Side-chain changes in a nanobody directed at Autophagy-related protein 8

A proline on a strand of Autophagy-related protein 8 marked the site examined here, with hydrophobic side chains beside it and charged ones around them. The ranking of designs rested on predictions of their interfaces, and neither structures nor affinities were measured.

Target sequence: MSSFKKEHPFEKRQAEAQRIRSKYPDRIPVICEKADRSDIPDIDKKKYLVPADLTVGQFVYVIRKRIKLSPEKAIFIFINNVLPPTAALMSNIYEEQKDVDGFLYITYSGENTFGQ

Starting nanobody: QLQLVESGGGLVQPGGSLRLSCEASGFTFSGLWLYWYRQAPGKQRELVARISTSGRTNYADSVKGRFTISRDNAKNTVYLQMNSLRPEDTAIYYCAKFDLDTGDMHDYWGKGTPVTVSS

Structure prediction before any mutation:
Amino acid sequence: MSSFKKEHPFEKRQAEAQRIRSKYPDRIPVICEKADRSDIPDIDKKKYLVPADLTVGQFVYVIRKRIKLSPEKAIFIFINNVLPPTAALMSNIYEEQKDVDGFLYITYSGENTFGQ
Amino acid sequence: QLQLVESGGGLVQPGGSLRLSCEASGFTFSGLWLYWYRQAPGKQRELVARISTSGRTNYADSVKGRFTISRDNAKNTVYLQMNSLRPEDTAIYYCAKFDLDTGDMHDYWGKGTPVTVSS
Repeated sequence: MSSFKKEHPFEKRQAEAQRIRSKYPDRIPVICEKADRSDIPDIDKKKYLVPADLTVGQFVYVIRKRIKLSPEKAIFIFINNVLPPTAALMSNIYEEQKDVDGFLYITYSGENTFGQ
Repeated sequence: QLQLVESGGGLVQPGGSLRLSCEASGFTFSGLWLYWYRQAPGKQRELVARISTSGRTNYADSVKGRFTISRDNAKNTVYLQMNSLRPEDTAIYYCAKFDLDTGDMHDYWGKGTPVTVSS
């Protein structure tokens, strides 16, 4: 279970996502967290408001920079337990895969298996 | 924090041209992706154009071939050249940034610069 979901009741998360989308309709509200068992470095910021035209691959670059991951090390992201296409727009992923609370939840891992 | 100030808007006839400018104060653009957005009355704000740190550009389909985004990092300025303007281009135009190294967005919208395309 997401630590963001553990820290914030559903009604508060939903209200926050609604406020973001109303105030910033060109932004995608994203929660990005490390997979529980992954050996990859922790991220120091989990909530992102990303541009509608940002690709998945560009968001992966953001994650790599924030965790200071060496260029030779692999990183994988998962949305609803699936690896998204790197060329997909975050806005398109959001419409199809957003949580019922209105956030898009992304998990990153050093391994090509969810939950590791 | 980056401050972005838009200018260059005005009233223009259909088919006309305008050049918008967005200037940063006290810092540099070189590490940032830069964006132009617009918002027409009663509509959501929409992406118009983007320019990356390397100068690669992307455009909304509705403006391709008519609008050109460019940047001058020495002047900390991003431009939007708008040609063949149509009434549907009427909007307030805003610039924004995205820092790929941090994932931080410019979460402040300035006043924008209004563009009216009308006969």

In the starting model, binder Y35 in CDR1 and F98 and M105 in CDR3 gathered around that proline, target P51, while binder R50 in CDR2 paired with target D53. Each trial made two changes to the template, the best nanobody so far, so outcomes belonged to pairs.

Trial 1 changed L to I at position 100 and T to S at position 102, and computed binding went down. Binder L100 had rested against target Y61, and T102 had made a backbone hydrogen bond with target R66. The variant could not be placed reliably, leaving the cost of these conservative changes unexplained.

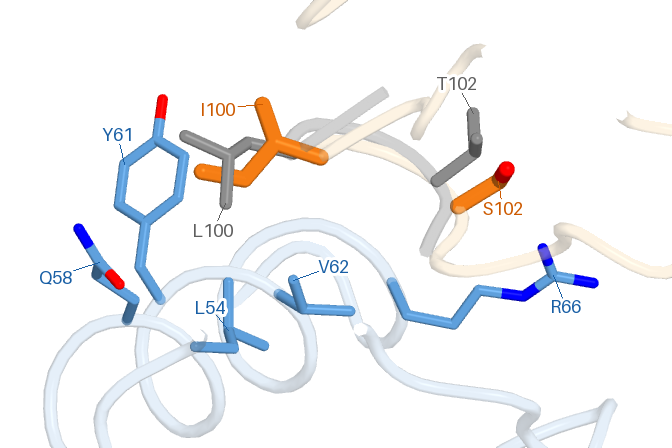
L to I at position 100 and T to S at position 102, with old side chains gray, new ones orange, and target residues, including Y61 and R66, blue. Dashes in these pictures mark polar contacts in a single prediction; only those that persist from model to model count as bonds in the text.

In trial 2, G to M at position 103 with D to Y at position 107 was computed to be unfavorable. The glycine had only grazed target K45, Y48 and V62, and the aspartate target Y24. Added bulk may have crowded CDR3, although no dependable structure emerged.

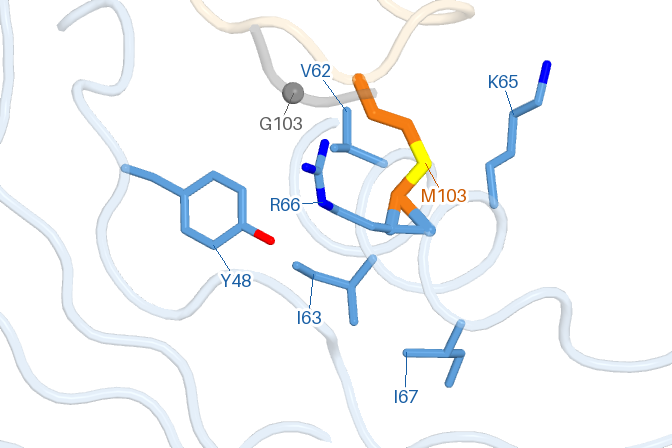
G to M at position 103, with target Y48, V62 and R66.

Trial 3, F to N at position 98 and L to R at position 100, gave a poorer predicted binder. The old side chains had covered target P51, L54 and Y61. The new arrangement was uncertain, but polar groups plausibly suited that hydrophobic surface less well.

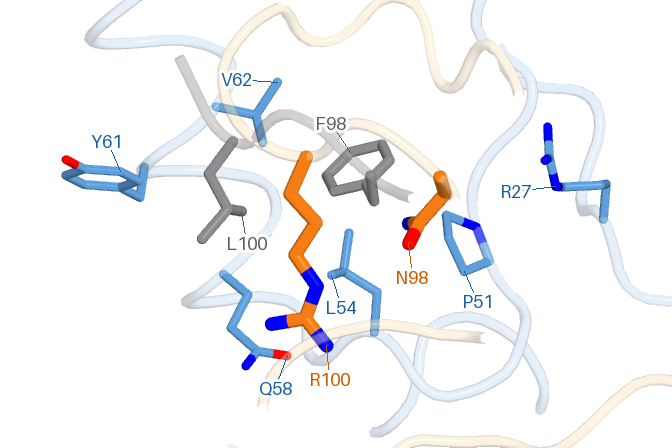
F to N at position 98 and L to R at position 100, with target P51, L54 and Y61.

With T to S at position 102 and M to F at position 105, computed binding fell in trial 4. The methionine had lain against target R27, L49, V50 and P51, a surface that a rigid ring might follow less easily. Neither the ring's fit nor the backbone bond to target R66 could be judged from the uncertain model.

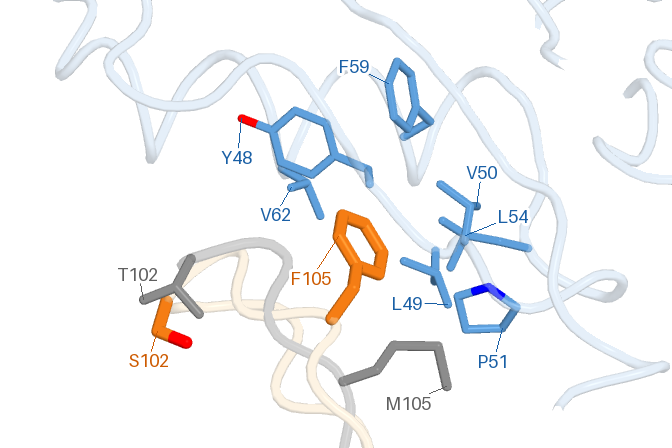
T to S at position 102 and M to F at position 105, with target L49, V50 and P51.

Trial 5 combined Y to V at position 35 with H to F at position 106 and was computed to be unfavorable. The tyrosine had met target P51, whereas the histidine had scarcely reached target R27. Valine was perhaps too short to meet the proline, though its placement was unresolved.

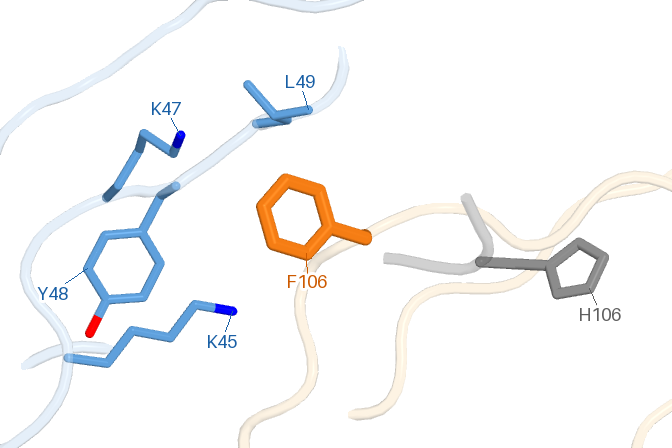
H to F at position 106, laid onto the template's pose, with target K45, Y48 and L49.

Trial 6 changed Y to F at position 35 and L to M at position 100, and computed binding went up sharply. Where leucine had engaged only target Y61, methionine lay against target L54, Q58, Y61 and V62, suggesting that its longer, unbranched chain fitted this helix face better. Binder F35, lacking the hydroxyl, kept target P51 and added R27. Elsewhere, binder M105 gained target Y24, while binder W33 left target Q58 and binder D101 lost its hydrogen bond to target Y61. This variant became the template.

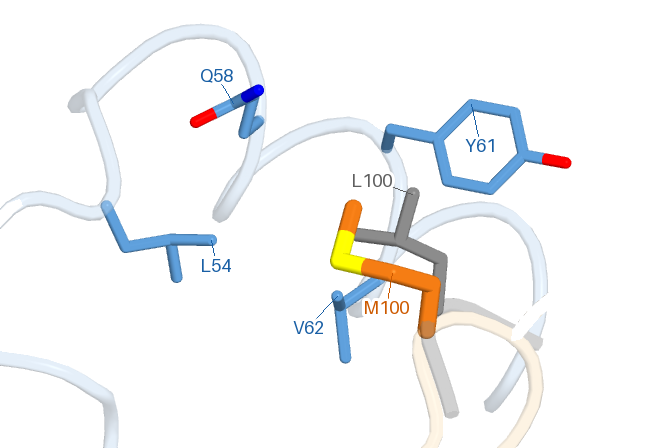
L to M at position 100, with target L54, Q58, Y61 and V62.

In trial 7, R to E at position 50 and M to H at position 100 produced a far poorer predicted binder. No trustworthy pose resulted, but glutamate would replace the salt bridge to target D53 with like charges, and histidine would bring a polar ring to the patch methionine had covered.

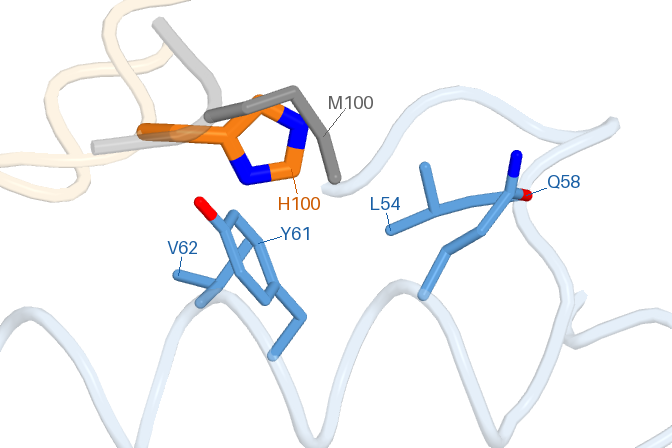
M to H at position 100, with target L54, Q58, Y61 and V62.

Trial 8, D to N at position 101 and D to L at position 104, was computed to be favorable. The aspartates had formed salt bridges, the first with target K65 and the second with target K45 and R66. Their replacements simply rested against target K65 and K45, respectively. Binder M105 gained target P51 and lost Y24, and binder F35 lost target R27. The contacts did not explain the gain, although salt bridges can repay less than it costs to strip water from their charges. Both changes entered the template.

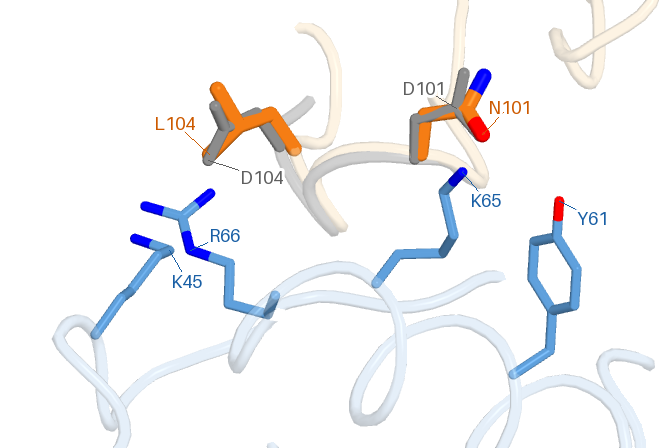
D to N at position 101 and D to L at position 104, with target K45, K65 and R66.

After W to Y at position 33 and R to K at position 50 in trial 9, computed binding dropped steeply. Lysine preserved the salt bridge to target D53. Tyrosine, however, exchanged tryptophan's contacts with target P51, D53 and L54 for a hydrogen bond to target Q58. Lost aromatic coverage was a plausible cause, though the lysine could also have contributed.

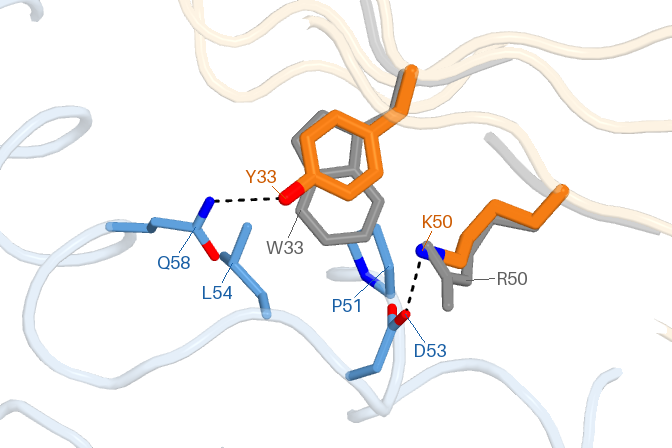
W to Y at position 33 and R to K at position 50, with target P51, D53, L54 and Q58.

Trial 10 paired R to G at position 50 with G to V at position 103, giving a much poorer predicted binder. Glycine could not replace arginine's bridge to target D53, and valine may have lacked room near target Y48, L49 and V62. The complex was too uncertain to confirm this.

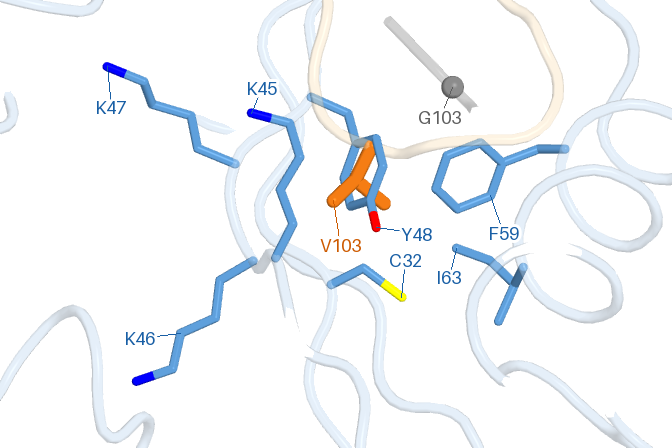
G to V at position 103, laid onto the template's pose, with target K45, K47 and Y48.

In trial 11, R to Y at position 50 with F to W at position 98 was computed to be strongly unfavorable. Tyrosine removed the charge facing target D53, and tryptophan was possibly too large for phenylalanine's place among target V50, P51, L54 and V62. No reliable pose was found.

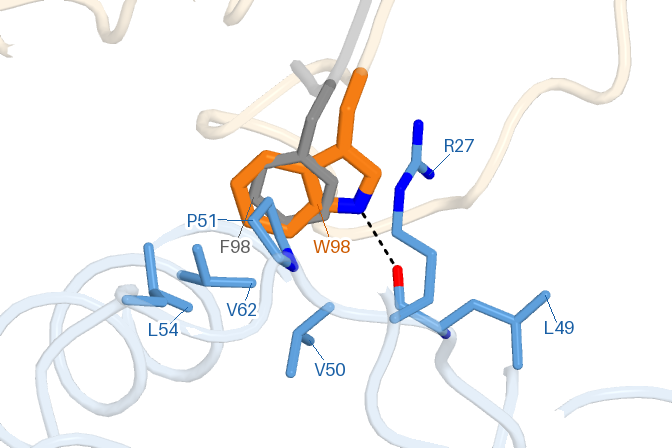
F to W at position 98, with target V50, P51, L54 and V62.

Trial 12 changed L to Q at position 104 and H to D at position 106, yielding a better predicted binder. Glutamine gave up leucine's contact with target K45 and found no steady partner, while aspartate kept histidine's backbone hydrogen bond with target R27. No new contact accounted for the gain, but glutamine may have suited solvent exposure, and aspartate the nearby arginine's charge. The pair was carried forward.

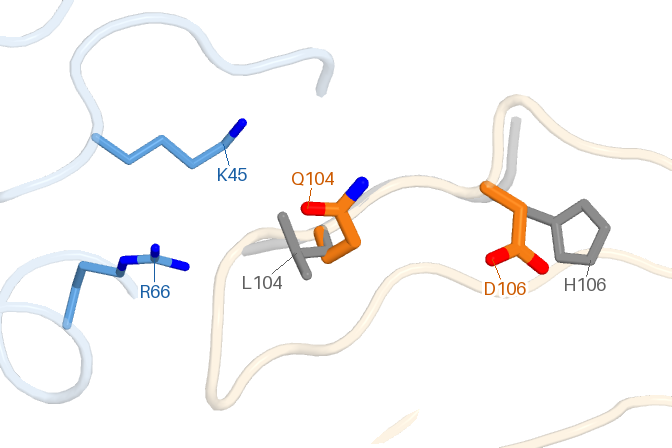
L to Q at position 104 and H to D at position 106, with target K45 and R66.

With F to M at position 35 and T to Y at position 102, computed binding went down greatly in trial 13. The changes removed a ring from target P51 and added bulk where the backbone had bonded to target R66. Either might have been responsible, and the new contacts remained undetermined.

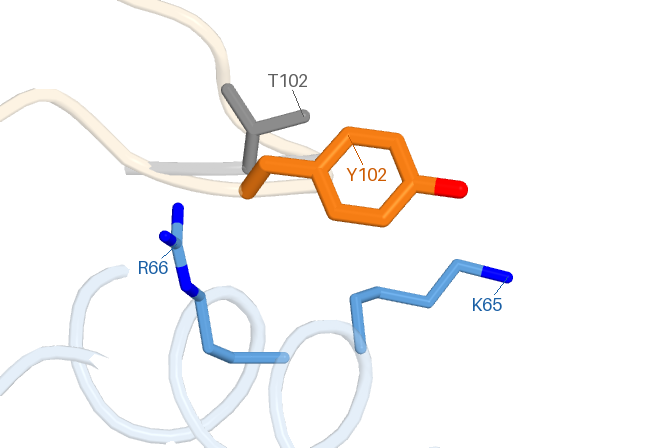
T to Y at position 102, with target K65 and R66.

Trial 14, W to L at position 33 and N to F at position 101, gave a far poorer predicted binder. Its placement was unreliable, but leucine probably covered less of target P51, D53 and L54, and phenylalanine may have suited target K65 less than asparagine had.

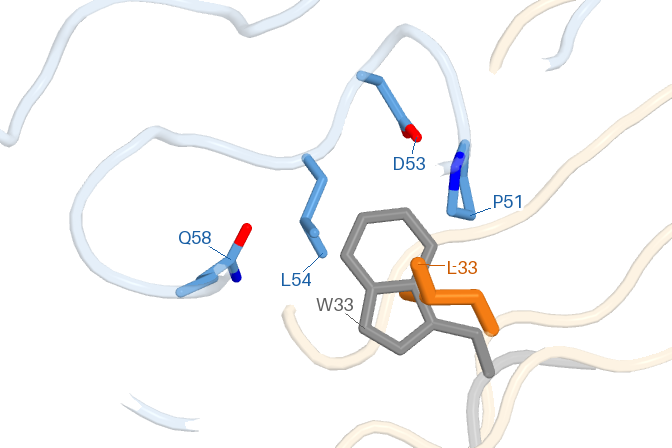
W to L at position 33, with target P51, D53 and L54.

In trial 15, W to F at position 33 with F to W at position 98 was computed to be highly unfavorable. Binder F33 kept target P51 and L54 but lost D53. Binder W98 retained the old contacts and added a hydrogen bond to the backbone of target L49. Further contacts formed with target Y24, R27 and Y61, yet binder M100 lost target L54 and V62, and binder M105 lost target L49. The larger ring may thus have displaced its neighbors.

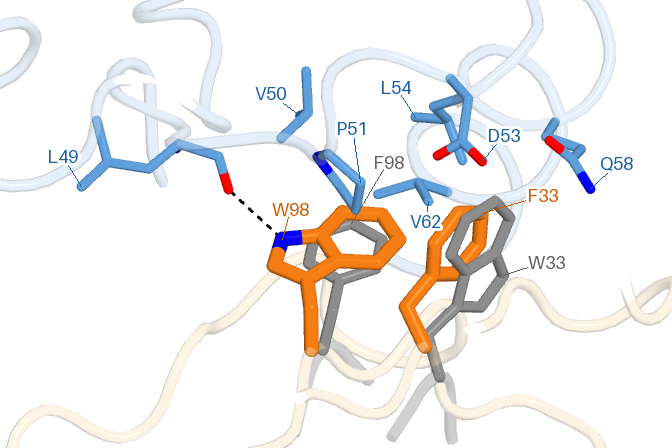
W to F at position 33 and F to W at position 98, with target L49, P51, D53, L54 and V62.

Trial 16 changed R to F at position 50 and T to S at position 102, and computed binding fell markedly. Serine kept the backbone bond to target R66, while phenylalanine touched target D53 without a salt bridge. Binder Y37 and W109 also lost hydrogen bonds to target R27 and Y24, respectively. These polar losses offered a likely explanation.

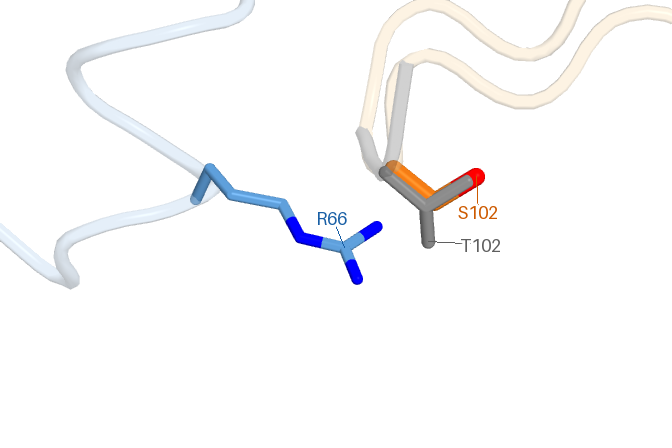
T to S at position 102, with target R66.

In trial 17, W to L at position 33 and G to Y at position 103 made a much poorer predicted binder. The pair shrank the side chain over target P51, D53 and L54 and introduced a ring where glycine had skimmed target Y48 and V62. Without a dependable pose, lost coverage and crowding remained conjectures.

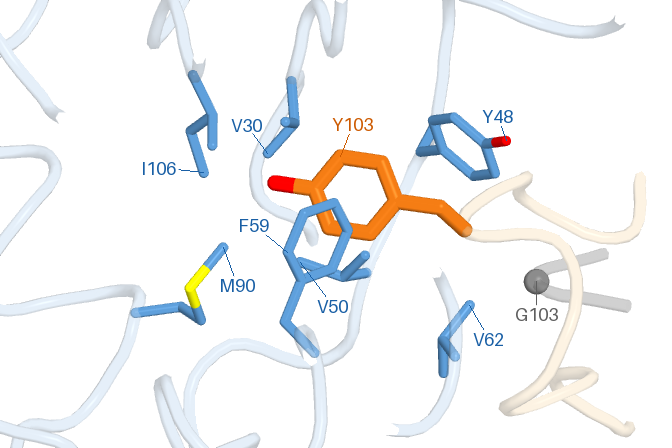
G to Y at position 103, laid onto the template's pose, with target Y48, V50, F59 and V62.

The best design overall was that of trial 12, a far better predicted binder than the start, with a confidently modelled interface. It carried F35, M100, N101, Q104 and D106.

Final nanobody: QLQLVESGGGLVQPGGSLRLSCEASGFTFSGLWLFWYRQAPGKQRELVARISTSGRTNYADSVKGRFTISRDNAKNTVYLQMNSLRPEDTAIYYCAKFDMNTGQMDDYWGKGTPVTVSS

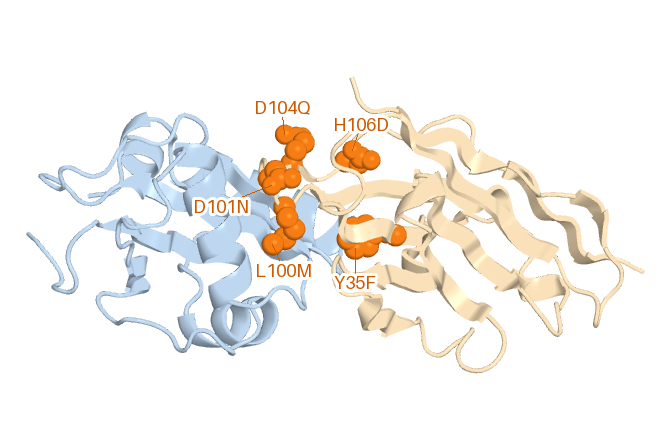
The whole final complex, with the target pale blue, the binder pale orange, and side chains that differ from the start as orange spheres.

Within the limits of paired changes, the predictions favored a hydrophobic cluster of binder W33, F35, F98 and M105 around target P51, with flexible binder M100 reaching target L54 and the helix at Q58, Y61 and V62. They favored arginine at binder position 50 opposite target D53, neutral polar residues at 101 and 104, and aspartate at 106. Backbone hydrogen bonds from binder T102 and D106, and framework contacts from Y37, Q44, L47 and W109, completed the interface. The changes to avoid, each seen only in pairs computed to be unfavorable, were replacing binder R50 or T102, shrinking W33, removing the ring at 35, enlarging F98 or G103, and placing polar or charged groups at 100.